Engineer: A binder here faces a surface that mixes charged and polar side chains with a few hydrophobic ones, so it has to make up for the water it displaces. The target is a SpaA-like prealbumin fold domain-containing protein from Bacillus, and the binder is an antibody Fv, numbered sequentially along each chain.

Target sequence: MINDLKTGAVQLTKLGEKDDVLEGAEFKLVDANGKEIKTGLVTDQNGKIIVNDLKPGTYQFVETKAPFGHELDETPVTFAIPFNPEKLVSV

Starting design: VH: EVQLQQSGAELVKPGASVKLSCTASGFTLTDYVIHWVKQRPEQGLEWIGRIDPENGETRYDPKFQGKATITADTSSNSAYLQVSSLTSEDTAVYYCARPIDDDDDDDYWGQGTSVTVSS VL: DIQMTQTTSSLSASLGDRVTISCRASQDILIGLNWYQQKPDGTVKLLIYYAKRLQSGVPSRFSGSGSGTDYSLTISNLEQEDVATYFCQQDFTLPHTFGGGTKLEIK

Computed backbone of the complex, before any changes:
């Protein structure tokens, strides 16, 4: 018996050095193999990006364009979507 | 039928380079990331690196930086691994692989290419 | 880099036995754990992905368990065709890394 995989969602929040939210940072999302799933993801006025419809697996956000006035930080942010996702994953 | 067909066995001298091929059939190479894995005789598997053939982006395990070069040729639907400055420690079987991802429910490995470095 | 440790390098068992192969990661890898089988002829295939999910076409006597840093592969009702070396591998982050392998033999 094979069950269909459920999808989940993730939220990223970009913060500055004073824990202020940073709008306008651009990210790409890659899968466990490093394949680009989505590009051109930009933090909104609350410093957030939300990505829906992610199959279970391991993913990384990588900043591709710094918000205005800040330096680019390409350090990957790794998260996973479990195979029975019920809640938004926050990173 | 999805297959990764690897080039034949190599007997090479120390100090030379070898270029191994991995040809995809049954799928378009640019749709998937291709990985390379090394296995020395009687030993475990070592991840060398991977290439995204769509944009040519590569990533390597640091211990293979400068030793291994991964390339792809979309017109021949093939990926390549070049191993340079060969020593006896490079004697191994080299596998190419298309690991499982969210676009496919199966993984595929090539049959392996044996490289023997002999003086 | 994430270190993957399989402390048992070889294991002998009888037909019909239940065997368990352990794998430990040097940090939390969530669900980013795969199990591969390498037959004596060198053929490699995926058995388990996302720590617990059985790959299509793999017999149900194979199962995966664990989370965080500790993972296991269990083979129930051991058959002769299960003679192989079993590797865990993390795909949580690059570079991907393999455990040292556990060679299973039938006595």
């Amino acid at each position: 018996m094979i069950n269909d995989l459920k999808t989940g969602a993730v939220q990223l929040t970009k913060l500055g050095e004073k824990d202020d939210v940073l709008e306008g940072a651009e990210f790409k999302l890659v899968d466990a193999n490093g394949k680009e799933i989505k590009t051109g993801l930009v933090t909104d006025q609350n410093g957030k990006i939300i990505v829906n419809d992610l199959k279970p697996g391991t993913y990384q956000f990588v900043e591709t364009k710094a918000p205005f006035g800040h330096e680019l930080d390409e350090t990957p942010v790794t998260f996973a979507i479990p195979f029975n996702p019920e809640k938004l994953v926050s990173v | 039928e999805v297959q990764l067909q690897q080039s034949g066995a190599e007997l090479v001298k120390p100090g030379a380079s070898v270029k191994l091929s991995c040809t995809a059939s049954g799928f378009t190479l640019t749709d998937y990331v291709i990985h390379w894995v090394k296995q020395r005789p009687e030993q475990g598997l070592e991840w060398i690196g991977r290439i995204d053939p769509e944009n040519g982006e590569t990533r390597y395990d640091p211990k293979f930086q400068g030793k291994a070069t991964i390339t792809a040729d979309t017109s021949s639907n093939s990926a390549y691994l070049q191993v340079s400055s060969l020593t006896s420690e490079d004697t191994a079987v080299y596998y190419c692989a298309r690991p499982i991802d969210d676009d496919d429910d199966d993984d595929y490995w090539g049959q392996g290419t044996s490289v023997t470095v002999s003086s | 880099d994430i270190q993957m440790t399989q402390t048992t390098s070889s294991l002998s068992a009888s037909l019909g036995d239940r065997v368990t192969i352990s794998c430990r990661a040097s940090q939390d890898i969530l669900i980013g754990l795969n199990w591969y089988q390498q037959k004596p002829d060198g053929t490699v295939k995926l058995l388990i992905y996302y720590a617990k999910r059985l790959q299509s076409g793999v017999p149900s006597r194979f199962s995966g368990s664990g989370s965080g840093t500790d993972y296991s592969l269990t083979i129930s009702n051991l058959e002769q065709e299960d003679v192989a070396t079993y590797f865990c591998q993390q795909d949580f982050t690059l570079p991907h890394t393999f455990g040292g392998g556990t060679k299973l033999e039938i006595k």

What does heavy Y32F do?

Analyst: It is predicted to impair binding. All the structures and interface effects here are computed, not measured. This mutation removes a hydroxyl in CDR-H1, but neither the start nor the variant has a reliable placement on the target, so contacts cannot explain the loss. The start remains the incumbent, the best design so far, on which the next variant is built.

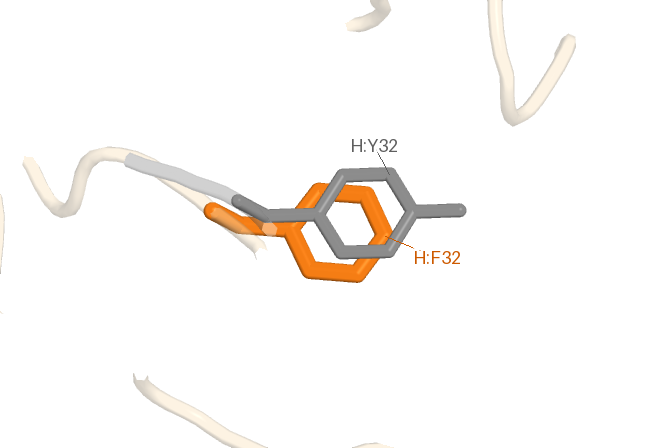
Heavy Y32F, with the old side chain gray and the new one orange; target residues, blue in these close-ups, are too distant to appear here. Dashes in these pictures mark polar contacts in a single prediction; some don't hold up in repeat predictions, and the text doesn't count them.

Engineer: What about heavy P99Y?

Analyst: Predicted binding is reduced. A large aromatic side chain replaces a proline that constrains the CDR-H3 backbone, and the binding position stays uncertain.

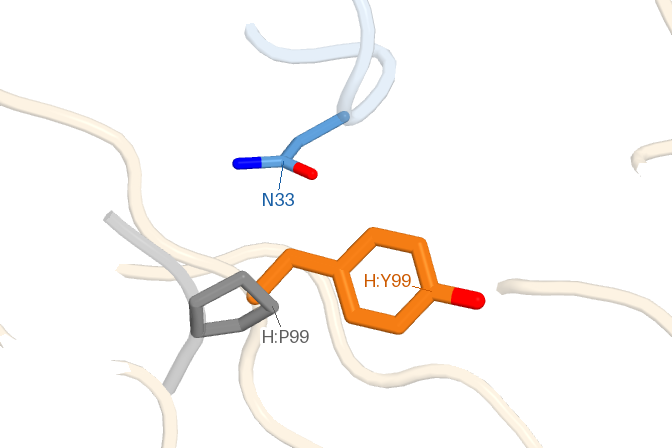
Heavy P99Y beside target Asn33.

Engineer: And heavy P99V?

Analyst: That is also predicted to impair binding, again without dependable contacts. Valine is close to proline in size, so the two results suggest that the ring's constraint matters more than bulk.

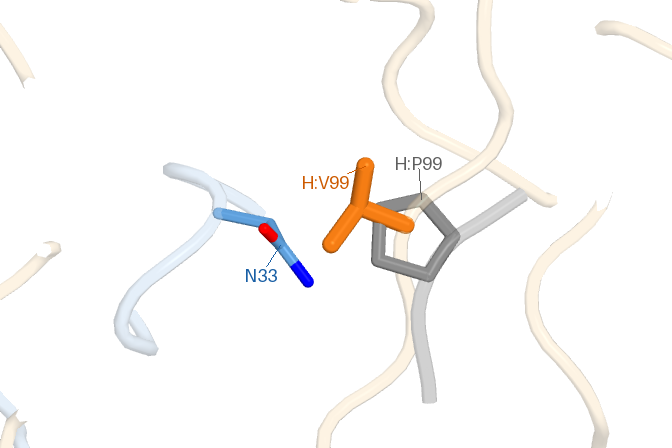
Heavy P99V with target Asn33.

Engineer: How does light F92H fare?

Analyst: Predicted binding falls. The ring in CDR-L3 becomes smaller and more polar, but the docking is too uncertain to show why that hurts.

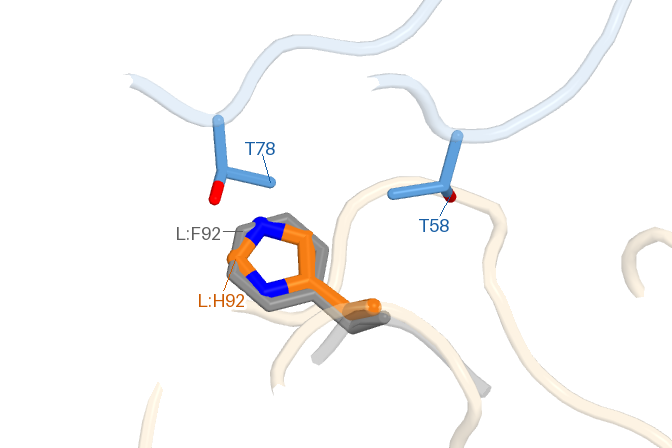
Light F92H near target Thr58 and Thr78.

Engineer: Light R53N?

Analyst: Predicted binding is reduced. CDR-L2 trades a long, positive side chain for a short amide, and neither can be assigned a target partner.

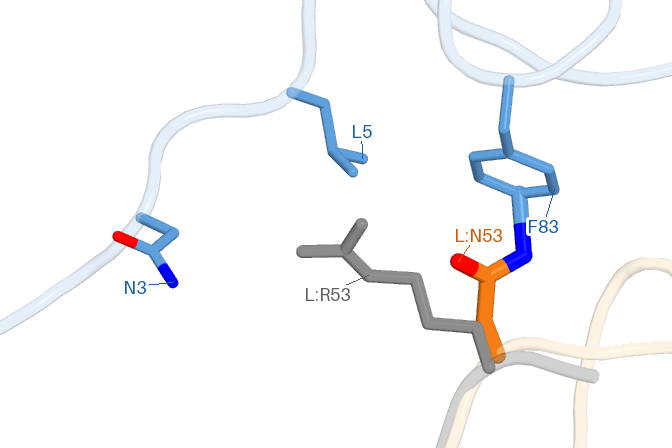
Light R53N with target Asn3, Leu5 and Phe83.

Engineer: What happens with light L94S?

Analyst: It is predicted to impair binding. Serine removes hydrophobic surface from CDR-L3, though there is still no settled complex to interpret. The start stays the incumbent.

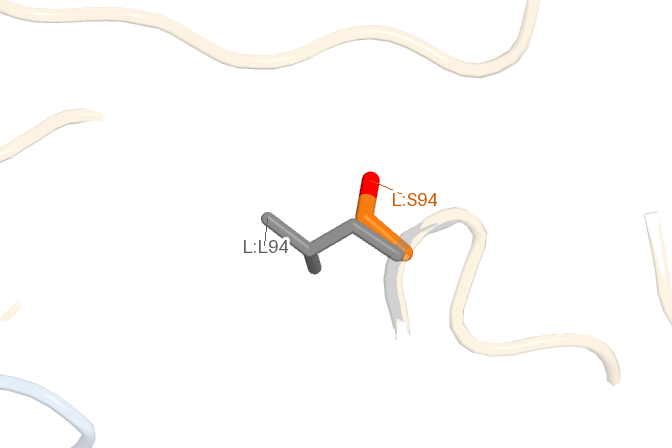
Light L94S, with the old binder overlaid on the new pose and no target residue close enough to draw.

Engineer: And heavy D102H?

Analyst: Predicted binding is improved, and the antibody now takes a defined position. In CDR-H3, heavy His102 hydrogen-bonds to target Asp31 through both backbone and side chain, and rests against target Asp31 and Ile37. An aspartate there would probably repel that carboxylate, whereas histidine can donate a hydrogen bond and offer a ring to the isoleucine. This variant becomes the incumbent.

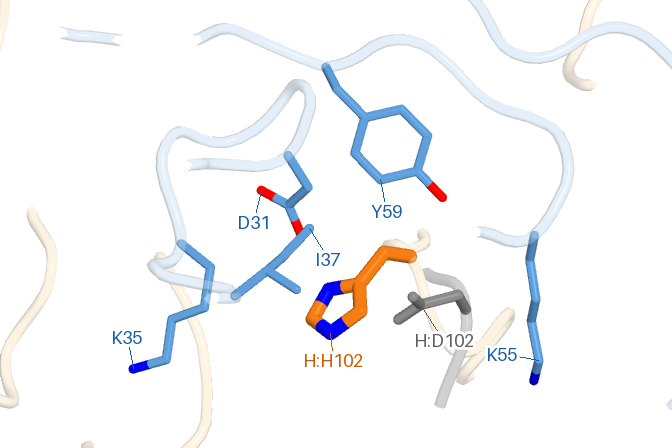
Heavy D102H among target Asp31, Lys35, Ile37, Lys55 and Tyr59.

Engineer: What about heavy V33S + H102K?

Analyst: Predicted binding is greatly reduced, and the defined placement is lost. In the incumbent, heavy Val33 in CDR-H1 lies against target Asn33 and Lys35, while heavy His102 engages target Asp31 and Ile37. Serine offers less nonpolar surface, and lysine lacks the ring, although its charge might suit an aspartate. Either mutation could be responsible.

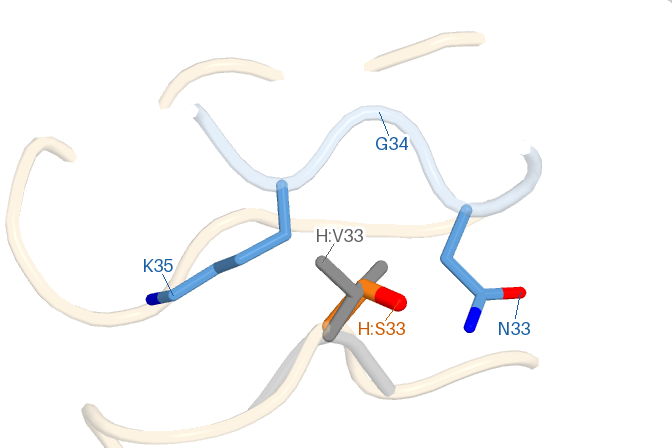
Heavy V33S, overlaid on the earlier design's pose, with target Asn33, Gly34 and Lys35.

Engineer: Heavy P99N?

Analyst: This is predicted to impair binding. Heavy Pro99 sits against target Asn33, and with asparagine the docking becomes uncertain. Aromatic, branched and polar replacements have all lost ground, which suggests that proline holds a useful loop shape.

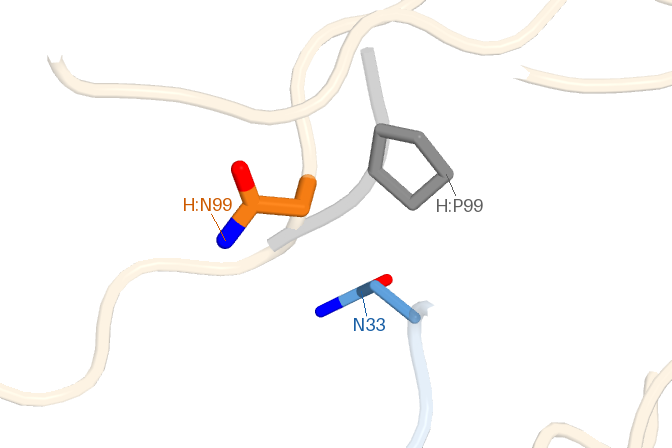
Heavy P99N next to target Asn33.

Engineer: How about heavy I100P + light I31Y?

Analyst: Predicted binding is greatly improved, making this the incumbent. Heavy Pro100 keeps the isoleucine's backbone hydrogen bond to target Asn33 and may stiffen CDR-H3. In CDR-L1, light Ile31 touches target Gly57, whereas the tyrosine has no consistent partner in this variant.

Target Lys35 also changes partners. It loses salt bridges to heavy Asp52 and Glu54 and a hydrogen bond to the heavy Thr30 backbone, but bonds to the heavy Asp31 backbone and lies against heavy Asp101. That last residue also nears the like charge of target Asp31. These mixed changes do not readily explain so large a gain, and neither mutation can be credited alone.

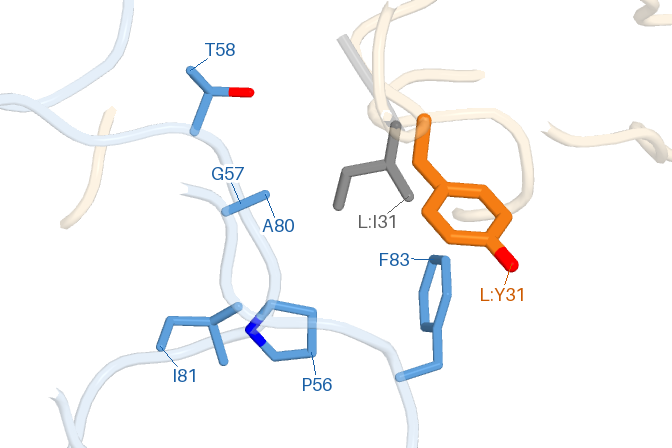
Light I31Y with target Pro56, Gly57, Thr58, Ala80, Ile81 and Phe83.

Engineer: What does heavy V33E do?

Analyst: It is predicted to impair binding severely. Valine's contacts with target Asn33 and Lys35 give way to an unsettled complex. Glutamate might seem a match for the lysine, but this spot probably prefers a compact, nonpolar side chain.

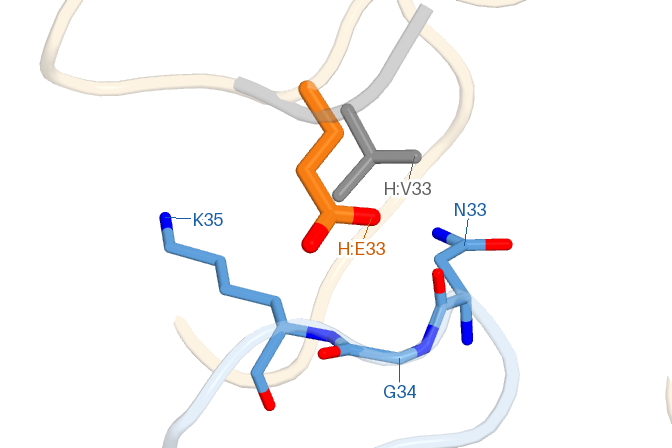
Heavy V33E beside target Asn33, Gly34 and Lys35.

Engineer: And heavy E57D?

Analyst: Predicted binding is essentially unchanged. The CDR-H2 glutamate only grazes target Lys28 and Gly34, and the shorter aspartate makes no lasting contact. Heavy Asp52 and Glu54 regain their salt bridges to target Lys35, while heavy Arg50 loses contacts with target Ala32 and Asn33. These shifts may offset each other, and the incumbent stays.

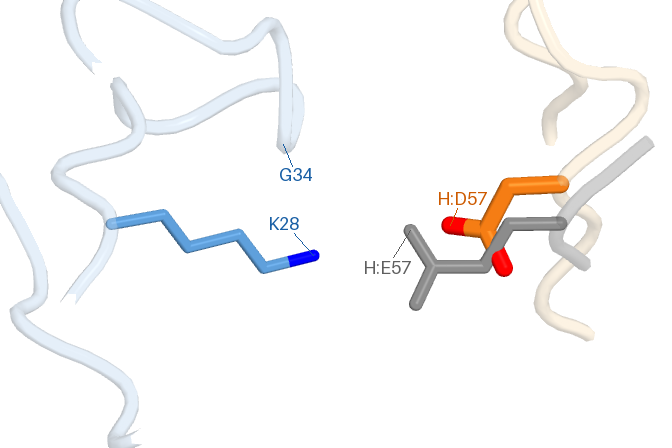
Heavy E57D with target Lys28 and Gly34.

Engineer: Light F92T?

Analyst: Predicted binding holds about level, so the mutation is not kept. Phenylalanine leans on target strand residues Thr58 and Thr78, while threonine just brushes those and Gln60. The ring seems dispensable here, so the earlier loss with histidine may reflect that side chain or the different background.

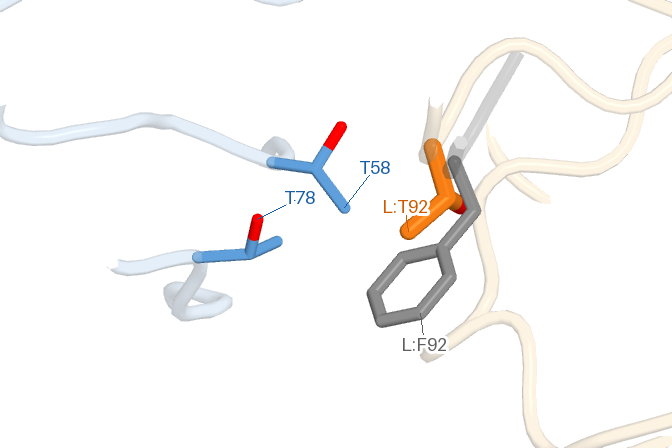
Light F92T near target Thr58 and Thr78.

Engineer: What about heavy Y32E?

Analyst: Predicted binding is reduced. The tyrosine has no persistent target contact, and glutamate makes only a glancing one with target Lys35. Meanwhile, heavy Val33 parts from target Asn33, and light Phe92 from target Thr58. Since phenylalanine also fares worse, the whole tyrosine, hydroxyl included, may support the binder's loops.

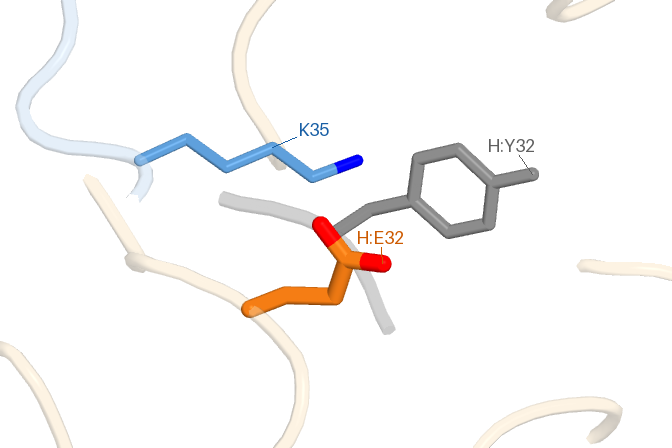
Heavy Y32E with target Lys35.

Engineer: How does heavy E54K fare?

Analyst: It is predicted to improve binding and becomes the incumbent. Neither the outgoing glutamate nor the lysine holds a steady target contact from this CDR-H2 position, so the effect looks indirect. Heavy Arg50 gains contact with target Gly34, and light His96 bonds to the backbone of target Ala32, while target Asn33 loses some contacts with heavy Val33, His35 and Arg50. Reversing a charge in this acidic loop may ease repulsion near target Glu36.

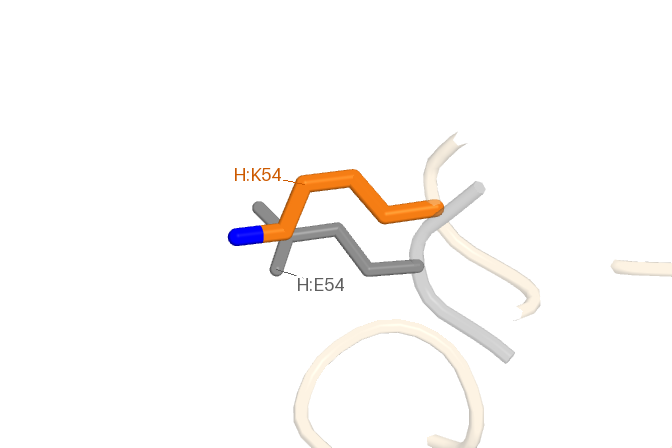
Heavy E54K, with no target residue close enough to draw.

Engineer: And light R53Y + L94Q?

Analyst: Predicted binding is about the same, so neither is carried forward. Light Tyr53 keeps arginine's contact with target Phe83 and adds target Leu5. Light Leu94 only skims target Gln60, whereas glutamine hydrogen-bonds to the backbone of target Ala32 and Asn33. Heavy Val33, His35 and Arg50 each trade contacts along that same loop, so the additions may rearrange the interface without any net gain.

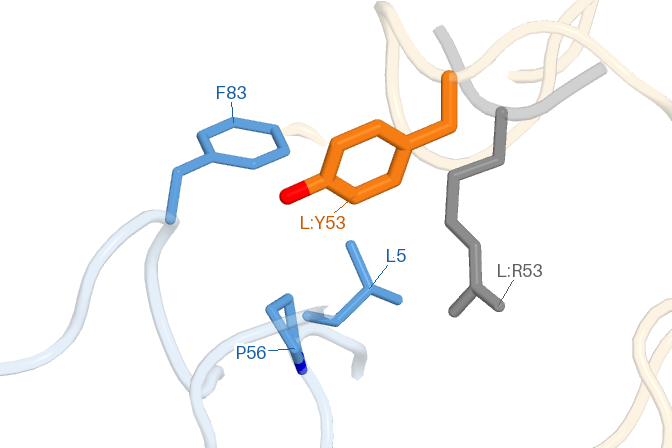
Light R53Y with target Leu5, Pro56 and Phe83.

Engineer: What about heavy V33Y + light Y50F?

Analyst: The pair is predicted to impair binding. Heavy Tyr33 keeps valine's contacts with target Gly34 and Lys35, reaches Asn33 and bonds to the Gly34 backbone. In CDR-L2, light Phe50 still covers target Pro56, Gly57 and Phe83 and extends to Ala80, Ile81 and Pro82, but loses tyrosine's hydrogen bonds to the Gly57 and Ile81 backbones. Contacts also shift at heavy His35, Arg50 and His102. The missing hydroxyl or the added bulk could be the cost; this variant cannot separate them.

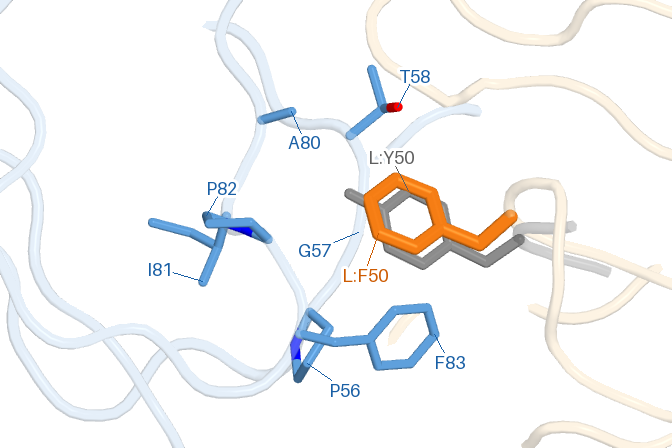
Light Y50F among target Pro56, Gly57, Thr58, Ala80, Ile81, Pro82 and Phe83.

Engineer: Which design is best overall?

Analyst: The one carrying heavy E54K + I100P + D102H and light I31Y. Its predicted binding is greatly improved over the start, with moderate confidence in the modelled interface.

Final design: VH: EVQLQQSGAELVKPGASVKLSCTASGFTLTDYVIHWVKQRPEQGLEWIGRIDPKNGETRYDPKFQGKATITADTSSNSAYLQVSSLTSEDTAVYYCARPPDHDDDDDYWGQGTSVTVSS VL: DIQMTQTTSSLSASLGDRVTISCRASQDILYGLNWYQQKPDGTVKLLIYYAKRLQSGVPSRFSGSGSGTDYSLTISNLEQEDVATYFCQQDFTLPHTFGGGTKLEIK

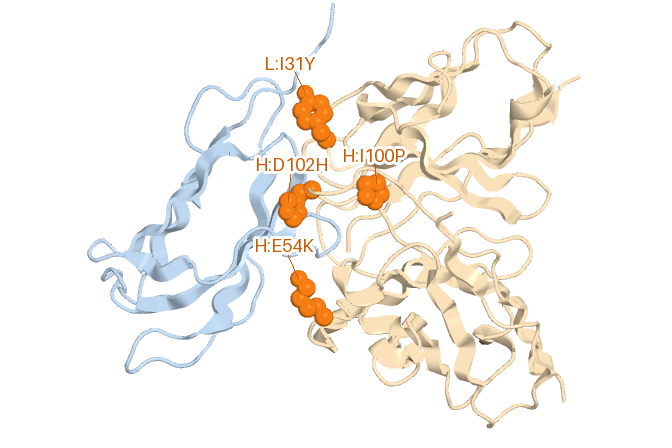
The final complex, with the target pale blue, the binder pale orange and side chains that differ from the start as orange spheres.

Engineer: So what does this target want from a binder?

Analyst: The predictions favor a close fit around the target stretch from Asp31 to Ile37. They prefer histidine to aspartate at heavy 102, facing target Asp31, along with compact valine at heavy 33 and proline at heavy 99. Heavy His35, heavy Arg50 and light His96 supply polar side chains that bond to the target's loop backbone, while acidic heavy Asp101 and Asp103 pair with target Lys35. At heavy 54, lysine is favored over glutamate even without direct contact.

On the patch around target Gly57 and Phe83, light Tyr50 provides both a ring and a hydrogen-bonding hydroxyl. Light Tyr31 also meets target Phe83 in the final model, though its benefit is shown only together with heavy Pro100. Heavy 57 tolerates aspartate, and light 92 tolerates threonine.

The predictions argue against replacing heavy Pro99 or Tyr32, putting an acid at heavy 33 just because a target lysine is close, or assuming that extra contacts alone make a better design.